# Mutating an antibody Fv against a Mucilaginibacter transcriptional regulator

Target, a Mucilaginibacter transcriptional regulator (possibly one domain): MSEIKHITDFFGQAQADKRLGRVHLSLCMALSTYWQANHCRMPFRVTRKRLMELARIYSTATYHKCIKEMVAFGYIEYKPNYNYYKGTQVRLLSLN

Starting Fv, numbered sequentially along each chain: VH: EVQLQESGPGLVKPGGSLSLSCAASGFTSDIDLMSWVRQTPERGLEWVAYIGDDPDDKYAPSTVKGRFTVSRDNAKNTLYLQMNSLTSEDTAVYYCAARVLLGDTVREYWGQGTLVTVSS VL: DIQMTQSPASLSASVGDRVTITCRASENIDDDVAWYQQKPGKSPKLLVYNADTLAEGVPSRFSGSGSGTDFSLTISSLQPEDFATYYCQHVILTDSTFGSGTKLEIK

The predicted pose of the binder on its target:
């Protein structure tokens, strides 16, 4: 129940935010799919390649720009890791 | 059945070059990380290269940097190691390894190893 | 450059014994440690990653622990198939280093 409200609030805020374009919204969809596939746990592990694939982002420059903007706007935490067993950790944030 | 199979010739003279390959078969998902690790009785295990699924995402230690080049062909699921300016200290068994991330689980696969001998 | 100091270098034990192998990092590496088993003539096999996470298919008698600089691998009840050499590894892509190994032999 609270997971549904959390993700609904996340998308609602993202859709209303005019700083976010189509690529940002596609990334939000991909992140939500990842989160659900990881049993709605927070934080969750992503790989850059798989996340870009799900979001239909084909340029690493576009990917990093989008990620940095999503962090700066307070939508996500994003923690890369050179320990490949851990990967990149993402947390979806509530903008209460 | 998942398999990693190293190939490549085993003998080269100092200063020479050698190319190793490792064919991956039987994988049902993308391979997230591939690597070369070498081993001698005297020095034990030493990583030689890592390469992610993006061919530009690659790493090598200072001991082989500039002499060894790792690459992978994702269409063929094949890992390569180009070794140049070889010395006797490069004599070792070279292993190919592959790592697959499946949600919260990690699966890691290793080849049988191939002996590279660098001697006069 | 991170150094991984592994001890003991060799160990004799009997089937059924509890065995602990240690690994010390030259500086804090959080939990970025893996443990491998290698039998003669075979490639290494991953046992543990992230210091304490058991790899899939590895028997529950194996466990890892530690963080920071001090790490250990424990076998709770030694089986005949566990006689092998064990390696710890610092697992950072840019600075990966193996320990020198611990040879576990049957008494």
């Amino acid at each position: 129940m609270s997971e549904i409200k959390h993700i609904t609030d996340f998308f609602g805020q993202a859709q209303a935010d005019k700083r976010l374009g189509r690529v940002h919204l596609s990334l939000c969809m991909a992140l939500s799919t990842y989160w659900q596939a990881n049993h709605c746990r927070m934080p969750f592990r992503v790989t850059r390649k798989r996340l870009m694939e799900l979001a239909r982002i084909y340029s690493t420059a576009t990917y990093h720009k989008c990620i940095k903007e999503m962090v700066a706007f307070g939508y996500i935490e994003y923690k890369p890791n050179y320990n490949y067993y851990k990967g990149t950790q993402v947390r979806l944030l509530s903008l209460n | 059945e998942v398999q990693l199979q190293e190939s490549g010739p085993g003998l080269v003279k100092p200063g020479g070059s050698l190319s190793l390959s490792c064919a991956a078969s039987g994988f049902t998902s993308d391979i997230d990380l591939m690597s070369w690790v070498r081993q001698t009785p005297e020095r034990g295990l030493e990583w030689v290269a890592y390469i992610g699924d993006d061919p530009d995402d690659k790493y090598a230690p200072s001991t082989v940097k500039g002499r060894f080049t790792v690459s992978r062909d994702n269409a063929k699921n094949t890992l390569y190691l180009q070794m140049n300016s070889l010395t006797s200290e490069d004599t070792a068994v070279y292993y190919c390894a592959a790592r697959v991330l499946l949600g919260d689980t990690v699966r890691e696969y290793w080849g049988q190893g191939t002996l590279v001998t660098v001697s006069s | 450059d991170i150094q991984m100091t592994q001890s003991p270098a060799s160990l004799s034990a009997s089937v059924g014994d509890r065995v602990t192998i240690t690994c010390r990092a030259s500086e804090n590496i959080d939990d970025d440690v893996a443990w491998y088993q290698q039998k003669p003539g075979k490639s290494p096999k991953l046992l543990v990653y992230n210091a304490d996470t058991l790899a899939e298919g590895v028997p529950s008698r194996f466990s890892g622990s530690g963080s920071g600089t001090d790490f250990s691998l424990t076998i709770s009840s030694l089986q005949p198939e566990d006689f092998a050499t064990y390696y710890c590894q610092h697992v950072i892509l840019t600075d990966s280093t193996f320990g020198s190994g611990t040879k576990l032999e049957i008494k």

All structures and binding effects here come from computation rather than measurement.

## Step 1: heavy-chain D54R

Asp54 in CDR-H2 forms a salt bridge with target Arg48. D54R, compared with the starting design, is predicted to preserve affinity and is not kept. Arg54 lies against target Arg48 and Thr60, while heavy-chain Asp53 takes over the salt bridge, probably offsetting the repulsion.

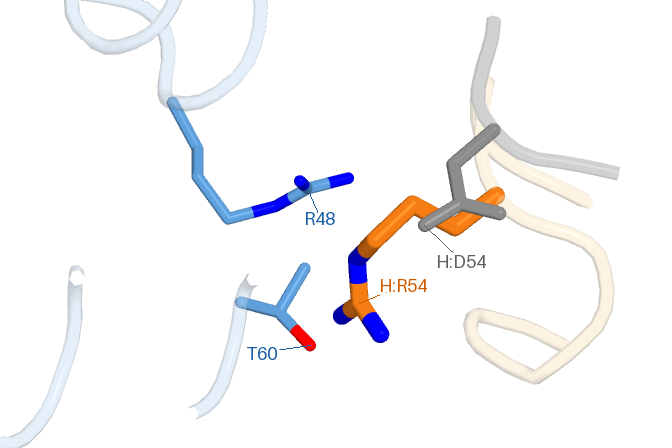
Heavy-chain D54R with target Arg48 and Thr60, showing the old side chain in gray, the new in orange and the target in blue. Throughout, dashed lines are the polar contacts of just the one model drawn; a bond that most other predictions lack is treated as absent in the text.

## Step 2: heavy-chain L33I and light-chain L93F

Leu33 in CDR-H1 contacts target Tyr84. Leu93 in CDR-L3 contacts target Tyr82 and Tyr84 and hydrogen-bonds to Tyr82 backbone to backbone. The variant shows unchanged predicted binding and is set aside. Both hydrophobic replacements reproduce the original contacts.

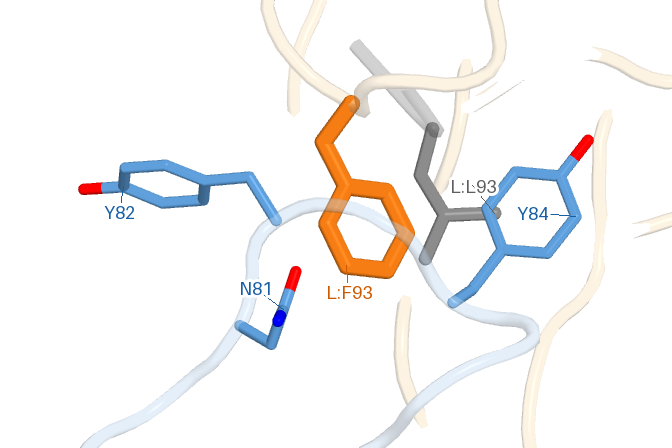
Light-chain L93F with target Asn81, Tyr82 and Tyr84.

## Step 3: heavy-chain L33M

Methionine replaces the leucine against target Tyr84. Modelled binding holds steady, and the incumbent stays. Met33 meets the same ring, suggesting that several aliphatic shapes fit.

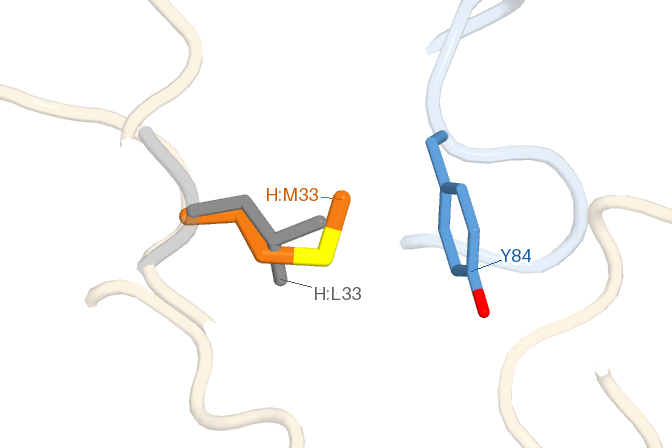
Heavy-chain L33M with target Tyr84, the old binder overlaid on the new pose.

## Step 4: heavy-chain D57E/R99L

Asp57 in CDR-H2 grazes target Arg48, while Arg99 in CDR-H3 rests against and hydrogen-bonds to target Tyr85. The pair is predicted to enhance affinity and becomes the incumbent. Glu57 remains peripheral, Leu99 contacts target Tyr84 and Tyr85, and heavy-chain Leu101 and Thr105 engage target Arg45. Removing a positive charge facing a basic target may help, but neither mutation is isolated.

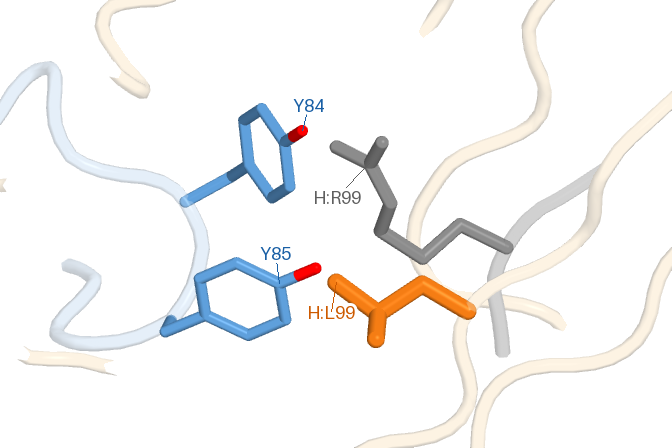
Heavy-chain R99L with target Tyr84 and Tyr85.

## Step 5: light-chain D31W/D32Q/N50G

Asp31 and Asp32 in CDR-L1 form salt bridges with target Lys86, which Asn50 in CDR-L2 also touches. Asp32 and Asn50 hydrogen-bond to target Asn83. The variant shows far poorer predicted binding and is discarded. No reliable pose emerges, though stripping this polar cluster is a plausible cause.

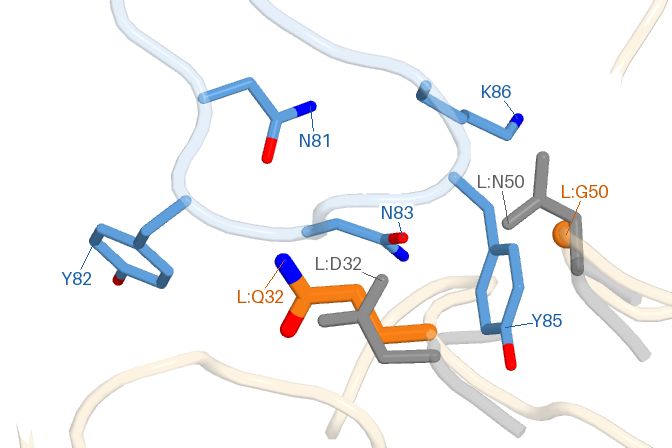
Light-chain D32Q/N50G with target Asn81, Tyr82, Asn83, Tyr85 and Lys86.

## Step 6: light-chain N50I

Only Asn50, beside target Asn83 and Lys86, is replaced. Binding holds steady in the model, so the incumbent remains. Ile50 lies against target Tyr85 and Lys86, and this nonpolar contact may compensate for the lost hydrogen bond.

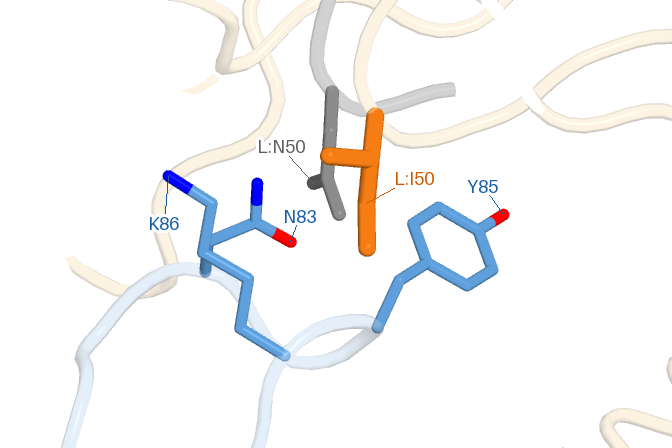
Light-chain N50I with target Asn83, Tyr85 and Lys86.

## Step 7: light-chain D31E/V91S

Asp31 pairs with target Lys86, and Val91 in CDR-L3 contacts target Tyr84 and Tyr85. These mutations are predicted to preserve affinity and are not retained. Glu31 keeps the salt bridge and Ser91 reaches both tyrosines, so conserved contacts probably explain the tolerance.

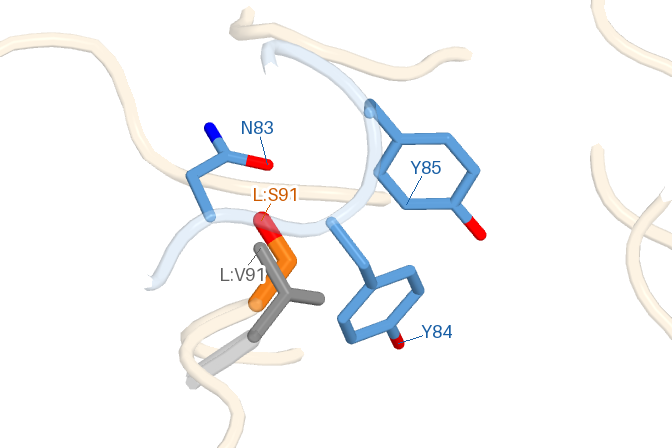
Light-chain V91S with target Asn83, Tyr84 and Tyr85.

## Step 8: heavy-chain L99N/D104T and light-chain D52K

Leu99 contacts target Tyr84 and Tyr85, Asp104 in CDR-H3 pairs with target Arg41, and Asp52 in CDR-L2 has no stable partner. The variant shows unchanged computed binding and is not adopted. Asn99 touches only Tyr84, Thr104 and Lys52 make no lasting contact, and CDR-H3 loses its backbone hydrogen bonds to target Arg45. The contacts do not explain why these losses are tolerated.

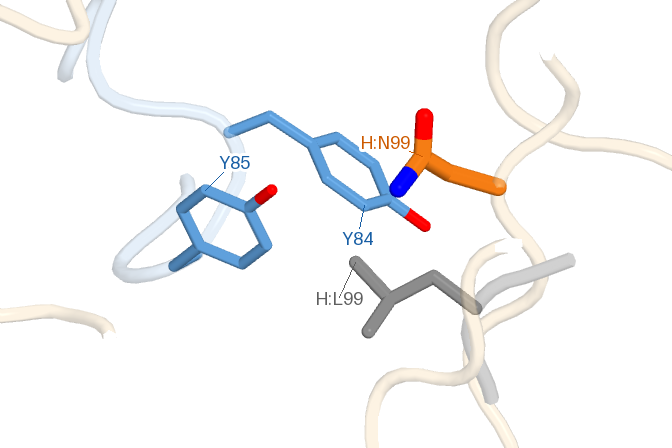
Heavy-chain L99N with target Tyr84 and Tyr85.

## Step 9: light-chain I92D

Ile92 in CDR-L3 rests against target Tyr82 and Asn83. With aspartate, modelled binding rises, and I92D is carried forward. Asp92 only brushes Tyr82, while light-chain Val91 gains contact with Asn83. Direct contacts hardly explain the gain, although negative charge may suit this basic target.

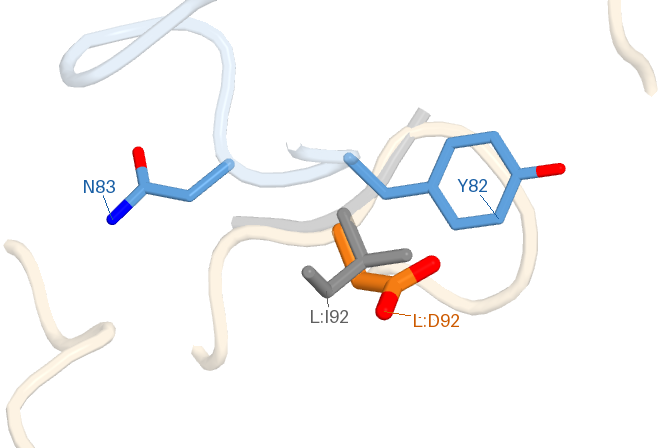
Light-chain I92D with target Tyr82 and Asn83.

## Step 10: light-chain L93K

Leu93 contacts target Tyr82 and Tyr84. L93K, compared with the incumbent, is predicted to preserve affinity and is not kept. Lys93 leaves Tyr84 but retains the packing and backbone hydrogen bond with Tyr82, suggesting that the Tyr84 contact is dispensable.

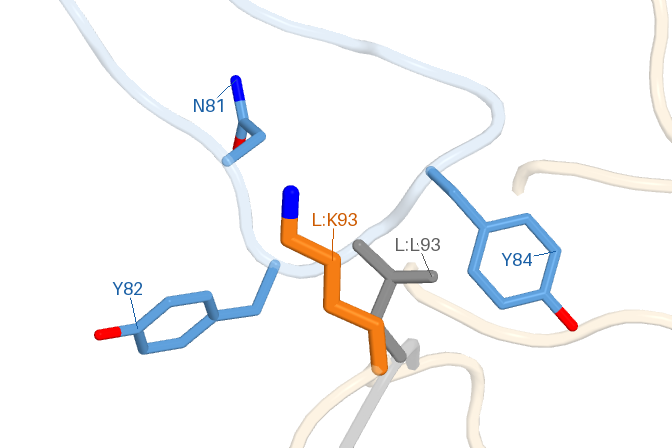
Light-chain L93K with target Asn81, Tyr82 and Tyr84.

## Step 11: heavy-chain L102F/T105I and light-chain L93H

Leu102 and Thr105 in CDR-H3 graze target Arg45, and Leu93 contacts target Tyr82 and Tyr84. The variant shows poorer predicted binding and is dropped. Phe102 has no stable contact and Ile105 stays marginal. His93 engages the target from Tyr82 to Tyr85, but heavy-chain Tyr50 loses Tyr84 and heavy-chain Asp53 shifts from target Lys49 to Arg48. This rearrangement may be costly, though no single mutation can be blamed.

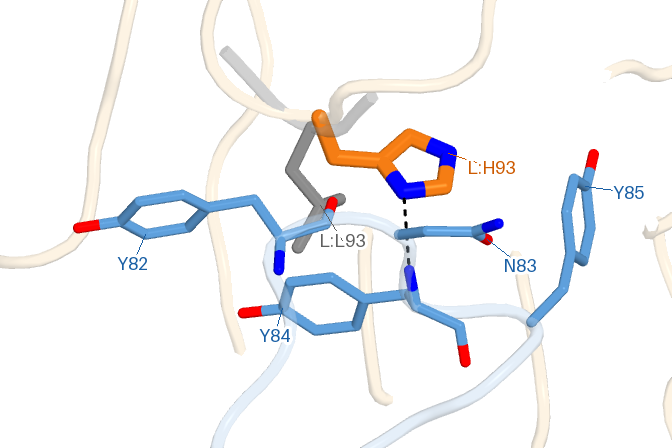
Light-chain L93H with target Tyr82, Asn83, Tyr84 and Tyr85.

## Step 12: heavy-chain Y59R and light-chain D32E/L93F

Tyr59 in CDR-H2 brushes target Tyr82, Asp32 bonds to target Asn83 and Lys86, and Leu93 contacts target Tyr82 and Tyr84. Computed binding drops sharply, with no dependable pose, and the incumbent stands. Phe93 is tolerated in step 2, so suspicion falls on the added charge of Arg59 or the extra length of Glu32.

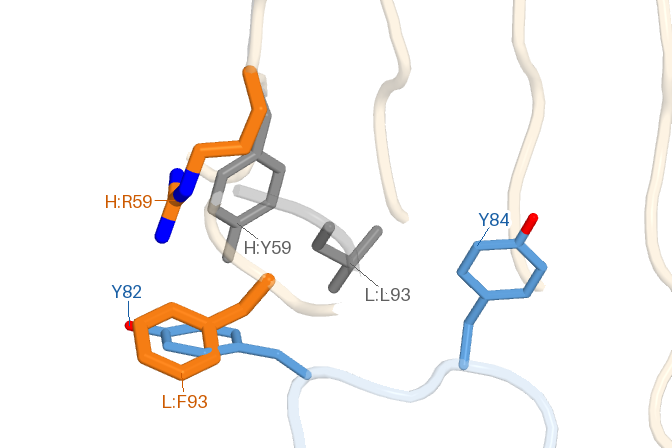
Light-chain L93F and heavy-chain Y59R with target Tyr82 and Tyr84, the variant overlaid on the earlier pose.

## Step 13: heavy-chain L33F/D104A and light-chain L93D

Leu33 and Leu93 both touch target Tyr84, and Asp104 pairs with target Arg41. The combination is predicted to reduce affinity and is discarded. Phe33 still meets Tyr84, Ala104 trades the salt bridge for a backbone hydrogen bond to target Asn38, and Asp93 keeps only target Tyr82. Similar losses are tolerated in steps 8 and 10, so the bulk of Phe33 or the charge of Asp93 may contribute.

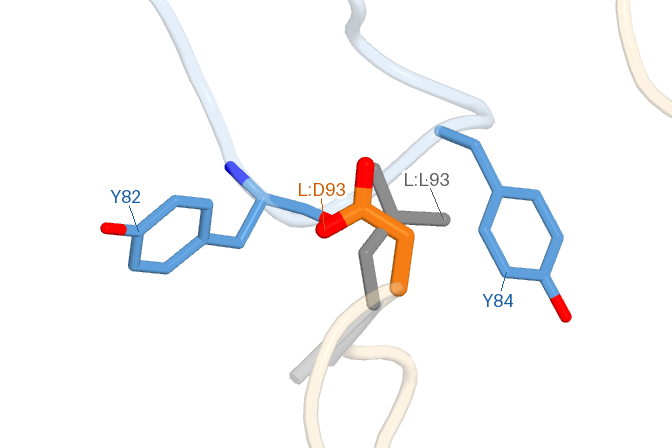
Light-chain L93D with target Tyr82 and Tyr84.

## Step 14: light-chain T94S

Thr94 in CDR-L3 lies against target Tyr82. The T94S variant shows unchanged predicted binding and is set aside. Ser94 keeps the contact, so the methyl group appears unnecessary.

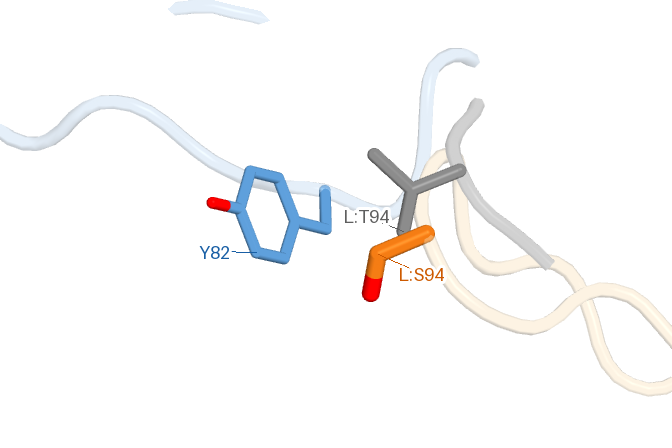
Light-chain T94S with target Tyr82.

## Step 15: heavy-chain L101Y

Leu101 in CDR-H3 rests against target Arg45. With tyrosine, modelled binding rises, giving a new incumbent. Tyr101 contacts target Arg45 and Thr47 and hydrogen-bonds to the backbone of target Tyr84, while heavy-chain Asp53 gains hydrogen bonds to target Thr47 and Lys49. The ring probably supplies broader packing and the hydroxyl an anchor that leucine lacks.

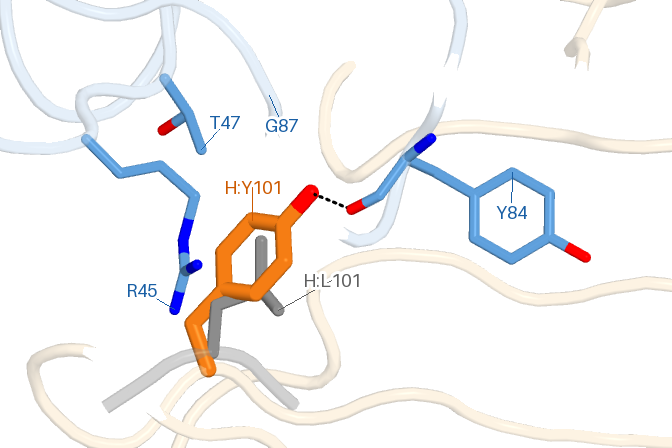
Heavy-chain L101Y with target Arg45, Thr47, Tyr84 and Gly87.

## Step 16: light-chain T94V

Valine replaces the threonine beside target Tyr82. T94V is predicted to preserve affinity, and the incumbent stays. Val94 makes the same contact, implying that the hydroxyl is also optional.

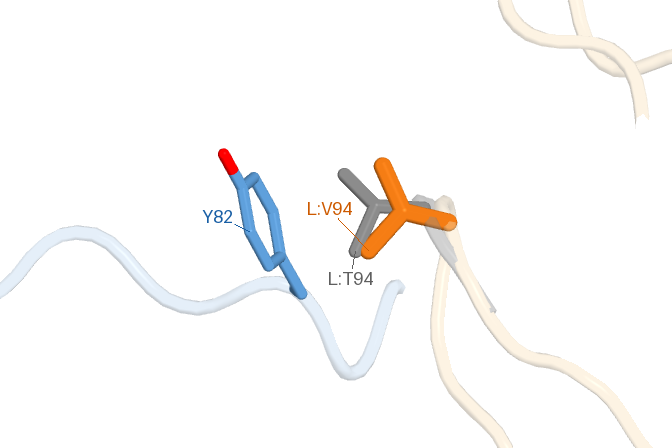
Light-chain T94V with target Tyr82.

## Step 17: heavy-chain G52N/D54R and light-chain L93K

Gly52 in CDR-H2 has no stable contact, Asp54 pairs with target Arg48, and Leu93 touches target Tyr82 and Tyr84. The variant shows better predicted binding and becomes the incumbent. Asn52 grazes Arg48, and Lys93 holds Tyr82. Arg54 remains near the like-charged Arg48 but lies against target Lys49 and Met52, while heavy-chain Asp56 takes up the salt bridge. D54R and L93K are each neutral alone in earlier backgrounds, so the gain may reflect Asn52, the combination or the changed background.

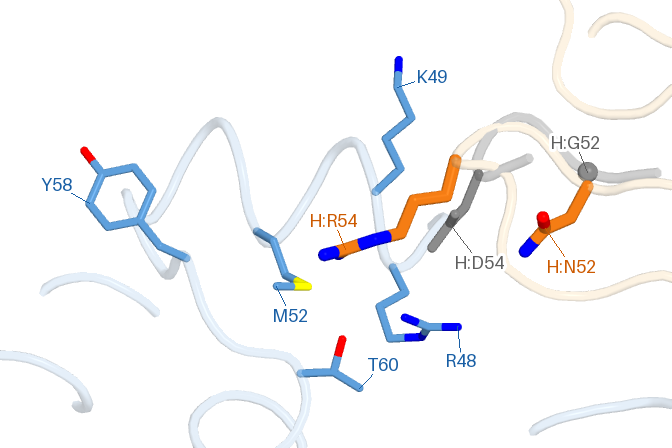
Heavy-chain G52N/D54R with target Arg48, Lys49, Met52, Tyr58 and Thr60.

## Resulting design

The best design carries heavy-chain G52N/D54R/D57E/R99L/L101Y and light-chain I92D/L93K. It is predicted to bind far better than the start, with a confidently modelled interface.

Final sequence: VH: EVQLQESGPGLVKPGGSLSLSCAASGFTSDIDLMSWVRQTPERGLEWVAYINDRPDEKYAPSTVKGRFTVSRDNAKNTLYLQMNSLTSEDTAVYYCAALVYLGDTVREYWGQGTLVTVSS VL: DIQMTQSPASLSASVGDRVTITCRASENIDDDVAWYQQKPGKSPKLLVYNADTLAEGVPSRFSGSGSGTDFSLTISSLQPEDFATYYCQHVDKTDSTFGSGTKLEIK

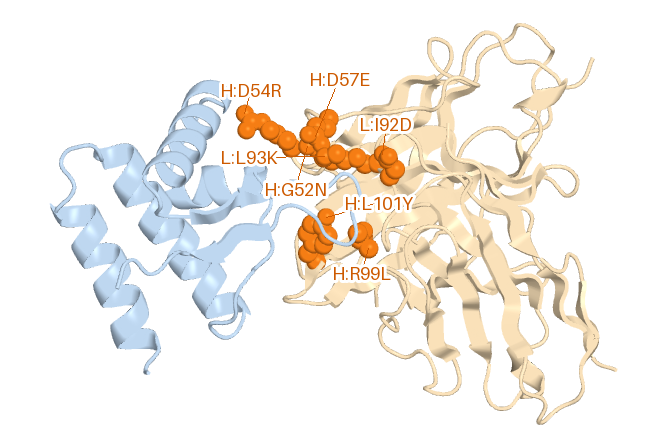
The final complex, with the target in pale blue, the binder in pale orange and side chains differing from the start as orange spheres.

## What the target wants from a binder

The predictions favor enclosing the target loop from Tyr82 to Lys86. Its Tyr84 and Tyr85 accept an aliphatic residue at heavy-chain 33 and an uncharged one at heavy-chain 99. Tyr85 is also held by heavy-chain Val106 and Glu108 and light-chain Tyr36, Leu46 and Tyr49, none of them varied. Tyrosine is favored at heavy-chain 101, linking target Arg45 and Thr47 to the Tyr84 backbone.

On the light chain, the predictions favor an acid at 31 and aspartate at 32 facing target Asn83 and Lys86, plus aspartate at 92. Position 93 holds target Tyr82 through its backbone and accepts leucine, phenylalanine or lysine, while 94 accepts several small residues. Every modelled replacement of heavy-chain Asp54 leaves another CDR-H2 aspartate paired with target Arg48, suggesting that an acid belongs nearby.

The main thing to avoid is disturbing the polar cluster around light-chain Asp32. Both of the largest predicted losses replace that residue, although always alongside other mutations.